# Reading a nanobody interface on a bacterial fibronectin type-III domain

The starting design is a nanobody set against the strands and adjoining loops of its target, a bacterial fibronectin type-III domain-containing protein. All structures and outcomes here are computed predictions, untested by experiment.

Target: MTSRNAASVLPKAPVDLMAVVVGGSQVILAWSECGAGGLGFRIERAEGTGSAGLFSEIGEVGPHVSAFRDGSVKPSTTYSYRVHAWNATGDSSPSNVVAVTTPQDGTGLPSGKE

Starting nanobody: EVQLVESGGGVVQPGGSLRLSCAASGFTFSSYFLHWVRQAPGKGPEWVSSILESGDFILYADSVKGRFTISRDNSKNTLYLQMNSLRPEDTALYYCARTPPRPNFPINDPRYFDYSSQGTLVTVSS

Modelled complex:
């Protein structure tokens, strides 16, 4: 199946990326796909506030997916996220970047006793 | 045994309302993400809505935003879908599904639903 009749155009970037911290160990991402016409989305994360060159891919999801769970975060840590749409031509520009800081995890105290 | 049993389907006029329920048993309901999915005649499954285990995050398909409301009552092990302003194109078999939480996964992807109910028919016709 060729893409001869498909536009040789990158998909639209996702917009309105948001992040919600759930408990001490989970971040939920959600975005608007804006009918991008792509083959999926790539989710990227950086530790810290959005420094260039530190983003790495943490997931790749199919078309029409608009939410992702990141359960590999550490407590008391700041993460930055961005999402690209992609198709056979390549990746869109990134979404807005969102930063969240995970709360301190009480599991750092053994059994809650001294 | 895991069970998801839905109810509340039926025939309704355009513009009408229905409330679907999905009663769960055989698993720790409050630990699972829950979803509604529909399948119209002659079409593939279409994800409708998802709700996280505590209800802290809710997601809707664009086709139902503003008309449908998902909710859960973890004390009753029951998932709900309130459907308002129904249209003929909402006619479908509606079923509920669950996803166990995993470290990293897409939330609204039916490929990650590990158990689904049989479904209840909703028909919207004049």
């Amino acid at each position: 199946m060729t893409s001869r009749n498909a536009a040789s155009v990158l998909p639209k970037a996702p917009v309105d990326l948001m992040a919600v911290v759930v408990g001490g160990s989970q971040v939920i991402l959600a975005w608007s796909e804006c009918g991008a016409g792509g083959l999926g989305f790539r989710i990227e994360r950086a530790e810290g506030t959005g420094s260039a060159g530190l983003f790495s891919e943490i997931g790749e999801v199919g078309p029409h997916v608009s939410a992702f769970r990141d359960g590999s975060v550490k407590p008391s840590t700041t993460y930055s996220y961005r999402v690209h749409a992609w198709n056979a031509t390549g990746d869109s520009s990134p979404s807005n970047v969102v930063a969240v800081t995970t709360p301190q995890d009480g599991t750092g105290l053994p059994s809650g006793k001294e | 045994e895991v069970q998801l049993v839905e109810s509340g389907g039926g025939v309704v006029q355009p513009g009408g309302s229905l409330r679907l329920s999905c009663a769960a048993s055989g698993f720790t309901f409050s630990s699972y993400f829950l979803h509604w999915v529909r399948q119209a005649p002659g079409k593939g499954p279409e994800w409708v809505s998802s709700i996280l285990e505590s209800g802290d995050f809710i997601l809707y398909a664009d086709s139902v935003k503003g008309r449908f409301t998902i909710s859960r009552d973890n004390s009753k092990n029951t998932l709900y879908l309130q459907m308002n302003s129904l249209r003929p194109e909402d006619t479908a078999l509606y079923y509920c599904a669950r996803t166990p939480p995993r470290p990293n996964f897409p939330i609204n992807d039916p490929r990650y639903f590990d158990y689904s109910s049989q479904g209840t028919l909703v028909t919207v016709s004049s």

Numbering runs sequentially along each chain, rather than following an antibody scheme. In the binder's CDR3 loop, P103, F105 and I107 form backbone-to-backbone hydrogen bonds with target G71, R69 and A67, respectively. Binder P106, N108 and D109 gather around target V65, while binder F33, L52, F57 and L59 rest on the strands.

Each candidate adds binder mutations to the template, the best design so far.

## R102->K + N104->S + I107->V

Problem: What do three conservative CDR3 mutations do?

Solution: The candidate outperforms the template in silico and replaces it. Where R102 only grazed target R69, K102 hydrogen-bonds to it through its own backbone. S104 turns loose contacts into packing on target F68 and a hydrogen bond to the G71 backbone. The shorter V107 loses target I28, a cost the other mutations may outweigh.

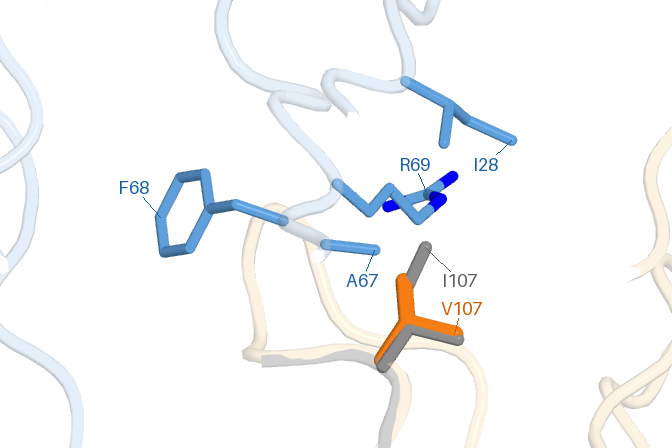
I107->V by target I28, A67, F68 and R69, with the old side chain gray, the new orange and target residues blue. Dashes in these pictures mark polar contacts in a single prediction; the text counts only contacts that most of the models share.

## I58->S + V107->I

Problem: What if isoleucine returns to 107 and position 58 turns polar?

Solution: This pair outperforms in silico and is carried forward. The extra carbon lets I107 reach target I28 and R69 as well as A67 and F68. Binder position 58 has no lasting target contact in either form, so fuller packing at 107 is a plausible, though unisolated, cause.

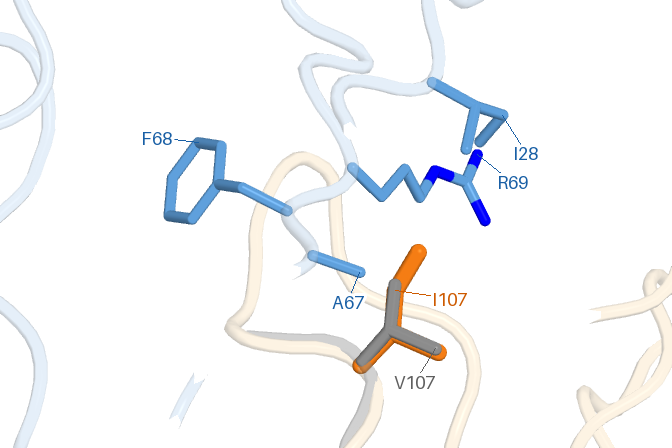
V107->I beside target I28, A67, F68 and R69.

## P103->V + N108->T

Problem: How does CDR3 respond to two beta-branched residues?

Solution: The candidate underperforms heavily in silico, with no reliable placement. In the template, the P103 backbone hydrogen-bonds to target R69 and G71, and N108 to target S66 and A67. Proline's rigidity or asparagine's reach may be what is missing.

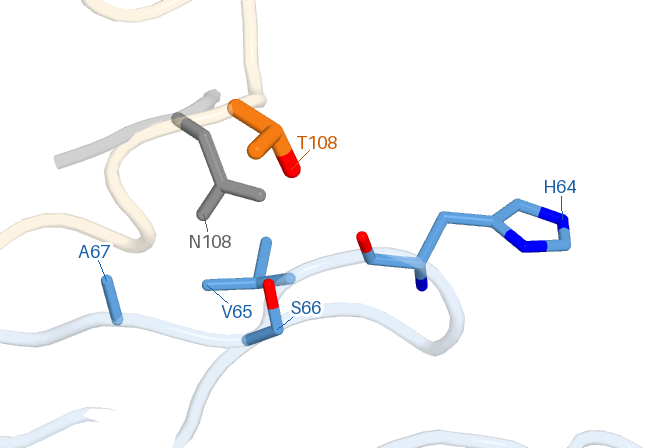
N108->T laid onto the template's pose, near target V65, S66 and A67.

## I107->P + N108->S

Problem: What follows from proline at 107 and serine at 108?

Solution: In silico, this underperforms by a wide margin. The binder sits differently, with P107 brushing target L17 and M18, and S108 skimming target N96 to A99. Proline lacks a backbone NH, which could undo the pairing with target A67.

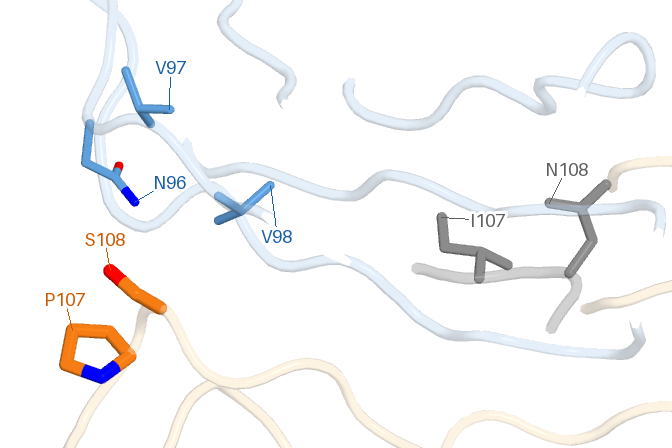
I107->P + N108->S near target N96, V97 and V98, with the template laid onto the candidate's pose.

## S104->F + F105->P

Problem: What happens with phenylalanine one position earlier and proline in its place?

Solution: The result greatly underperforms in silico, and its pose is uncertain. Phenylalanine lacks the hydroxyl that S104 offered near target G71, and P105 cannot donate a backbone hydrogen bond to target R69. Either could unseat the loop.

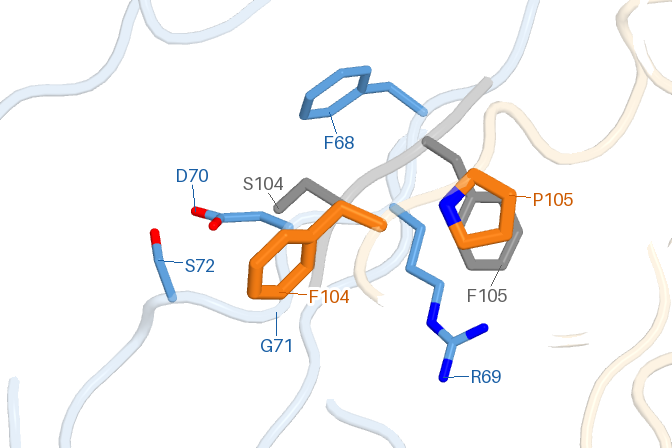
S104->F + F105->P beside target F68 through S72.

## F57->W + S104->N + N108->F

Problem: How do larger side chains fare at these three sites?

Solution: Together they underperform severely in silico, leaving no dependable pose. F57 lay against target V20 and I28, where tryptophan needs more room, and F108 lacks the amide that suited target S66. The part played by N104 cannot be separated.

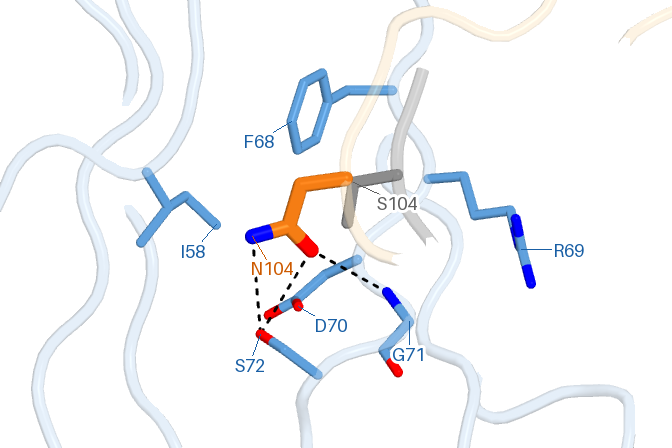
S104->N with target I58 and F68 through S72.

## P103->G + I107->V + R111->E

Problem: What comes of two smaller residues and a charge reversal?

Solution: This candidate markedly underperforms in silico. The pose shifts: G103 disengages, V107 merely grazes target V98 and A99, and position 111 moves from target G62 toward V20. Binder E53 loses its salt bridge to target R69, and binder F57 leaves target I28. Glycine's flexibility may contribute.

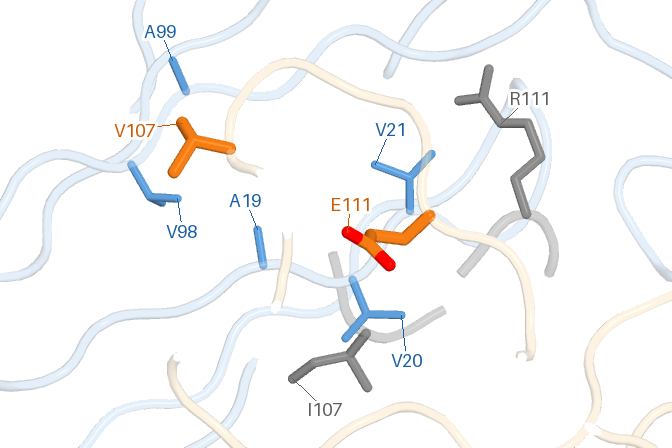
I107->V + R111->E near target A19 to V21, V98 and A99, with the template laid onto the candidate's pose.

## L52->F + I107->L

Problem: What is the effect of exchanging hydrophobic residues for other hydrophobic ones?

Solution: The pair underperforms sharply in silico, which the contacts do not explain. L107 keeps isoleucine's partners, and F52 adds target Q26 and I28 to V22. Touching more residues evidently does not guarantee a better design.

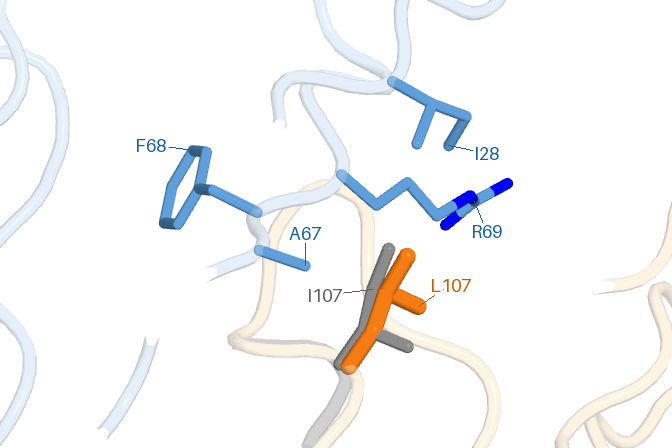
I107->L among target I28, A67, F68 and R69.

## S104->L + F105->W + P106->I

Problem: How does a bulkier, more hydrophobic stretch of CDR3 behave?

Solution: It underperforms badly in silico and cannot be placed with confidence. In the template, S104 hydrogen-bonds to target G71, F105 lies on target R69, and P106 meets target V61, V65 and F68. Added bulk and the loss of proline's ring may distort this fit.

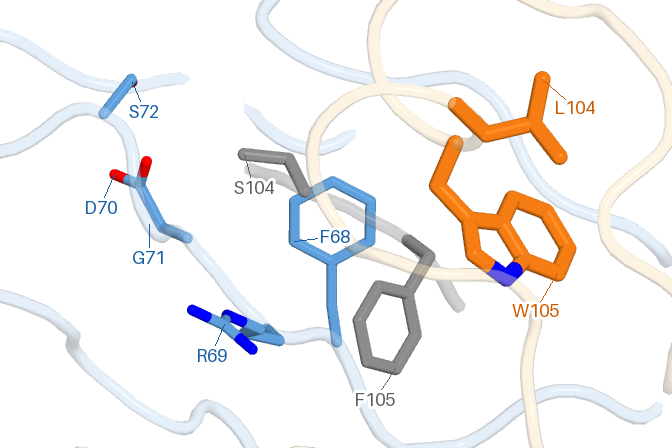
S104->L + F105->W laid onto the template's pose, by target F68 through S72.

## F105->M + N108->M

Problem: What does flexible methionine do at these positions?

Solution: In silico, the candidate underperforms substantially. M105 keeps the contacts with target R69, but M108 only packs against target V65 and S66, without asparagine's hydrogen bonds. Binder P103 also loses its bond to target R69, and binder P106 leaves target V65. Packing seems a poor substitute for polar bonding here.

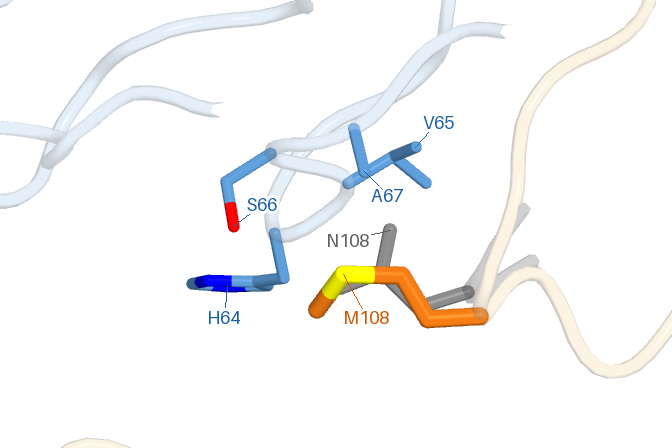
N108->M beside target H64 through A67.

## L59->R + S104->H + D109->E

Problem: How do larger polar side chains compare?

Solution: They underperform considerably in silico. R59 gains hydrogen bonds to target S66, H104 trades target G71 for bonds to target I58, D70 and S72, and E109 stays on target V65. Binder P103 loses its bond to target R69, but the contacts hardly account for so large a drop.

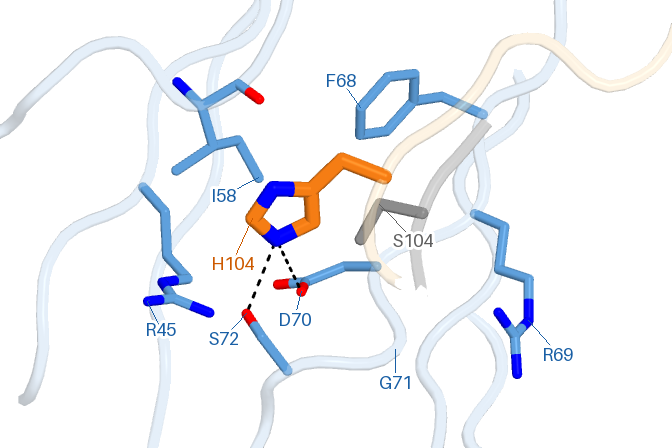
S104->H with target R45, I58 and F68 through S72.

## F57->W + N108->F

Problem: What do these aromatic mutations do with S104 left unchanged?

Solution: They underperform steeply in silico, again without a trustworthy pose, so the earlier failure did not require N104. Crowding near target V20 and I28, or lost hydrogen bonds to target S66 and A67, could be responsible.

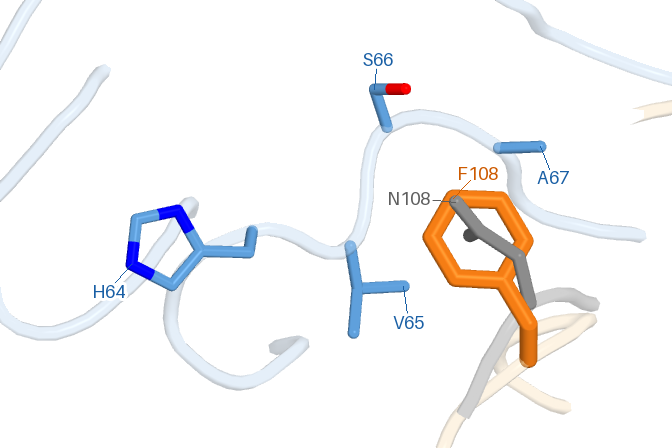
N108->F near target H64 through A67.

## L52->V + S104->N

Problem: What if position 52 shrinks while 104 regains its amide?

Solution: This combination outperforms in silico and becomes the template. V52 touches target I28 as well as V22, and binder F33 gains target Q26. N104 keeps serine's contacts with target F68 and G71 and adds a hydrogen bond to target S72. Compact valine may allow closer seating, while the longer amide may span the target loop better.

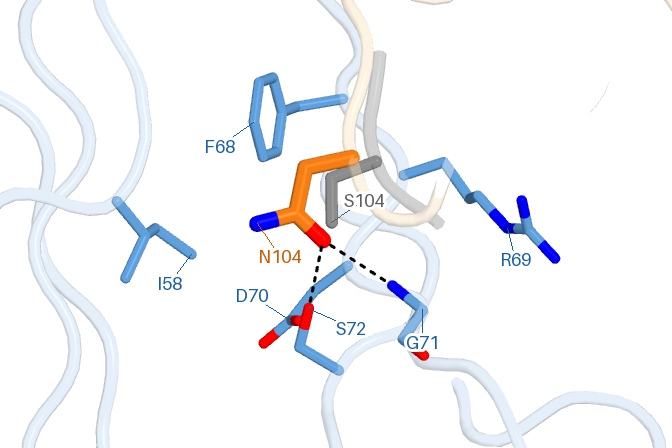
S104->N beside target I58 and F68 through S72.

## V52->L + F105->L

Problem: How does leucine fare at both sites?

Solution: The candidate strongly underperforms in silico. L52 loses target V22, and L105 keeps its backbone bond to target R69 but stops packing against it. Binder F33 leaves target Q26 and I28, and binder E53 loses its bond to target Q26. Earlier templates carried L52, suggesting that the missing ring against arginine contributes.

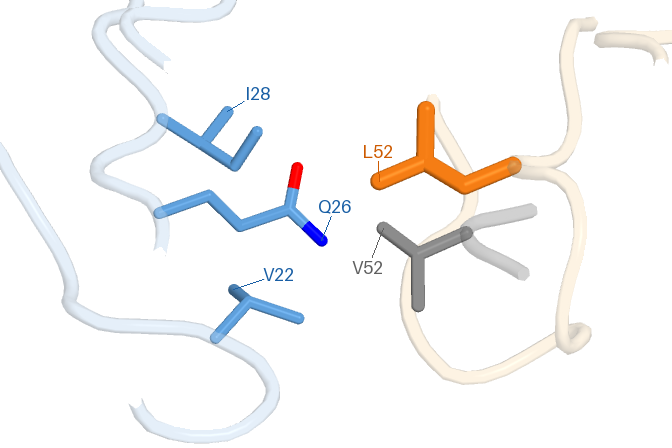
V52->L with target V22, Q26 and I28.

## N104->L + D109->W

Problem: What results when two polar CDR3 residues turn hydrophobic?

Solution: The design underperforms by a long way in silico, and no credible pose emerges. Leucine resembles asparagine in size but cannot supply its side-chain bonds to target G71 and S72. Tryptophan may also crowd target V65, where D109 rested.

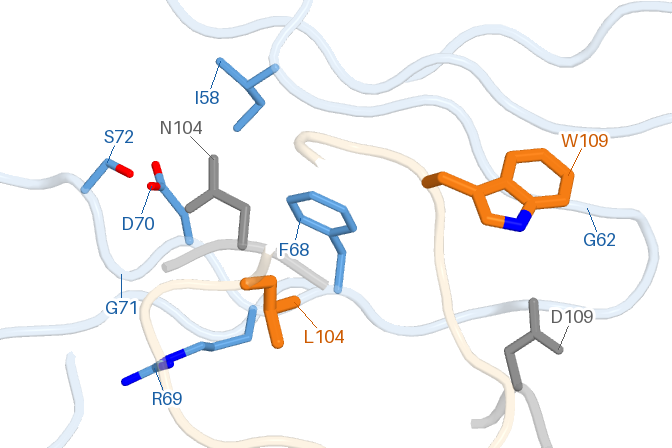
N104->L + D109->W laid onto the template's pose, near target I58, G62 and F68 through S72.

## F33->I + F57->Y + F105->P

Problem: What follows from replacing three interface phenylalanines?

Solution: In silico, this underperforms drastically, with its placement unresolved. F33 covered target Q26, I28 and R69, a span isoleucine may not match. Y57 adds a hydroxyl to a ring that faced hydrophobic target V20, V22 and I28, and P105 could disrupt backbone pairing with target R69.

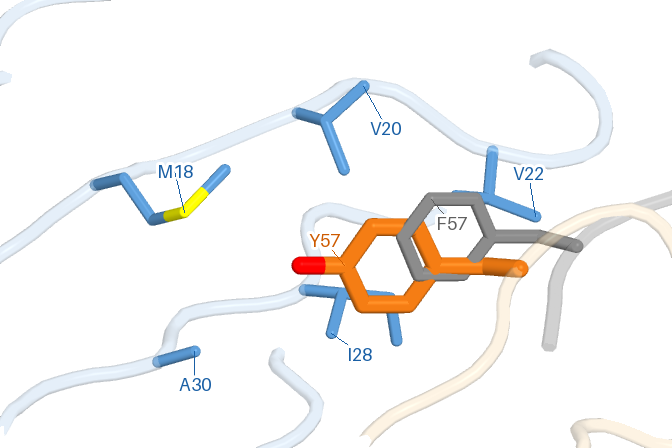
F57->Y by target V20, V22, I28 and A30.

## What this target wants from a binder

The best design is the L52->V + S104->N candidate, which far outperforms the start in silico. Its net mutations are L52->V + I58->S + R102->K.

Final nanobody: EVQLVESGGGVVQPGGSLRLSCAASGFTFSSYFLHWVRQAPGKGPEWVSSIVESGDFSLYADSVKGRFTISRDNSKNTLYLQMNSLRPEDTALYYCARTPPKPNFPINDPRYFDYSSQGTLVTVSS

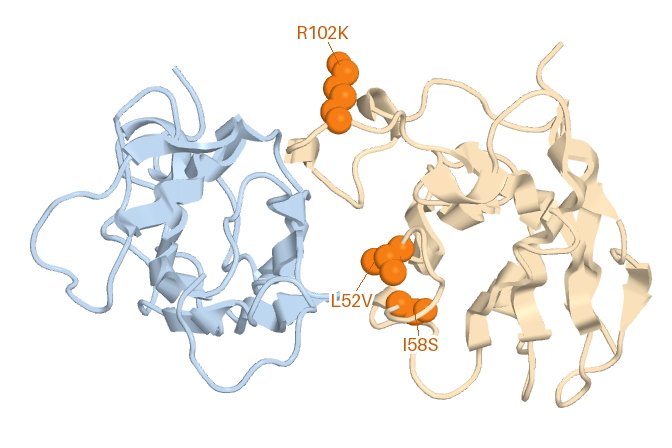
The final complex, with the target pale blue, the binder pale orange and side chains that differ from the start as orange spheres.

The predictions favor a CDR3 whose backbone pairs with target A67, R69 and G71. Along it, they prefer prolines at 103 and 106, phenylalanine at 105 against target R69, and isoleucine at 107 reaching target I28. Asparagines at 104 and 108 supply hydrogen bonds to the target loops at either end.

Beside CDR3, they favor compact V52 and aromatic F33 and F57 on the binder, covering the hydrophobic patch around target I28, with acidic binder E53 pairing with target R69.

They disfavor proline at binder 105 or 107, and large hydrophobic residues at 104 or 108. Because mutations always came in combinations, these preferences for individual positions remain inferences.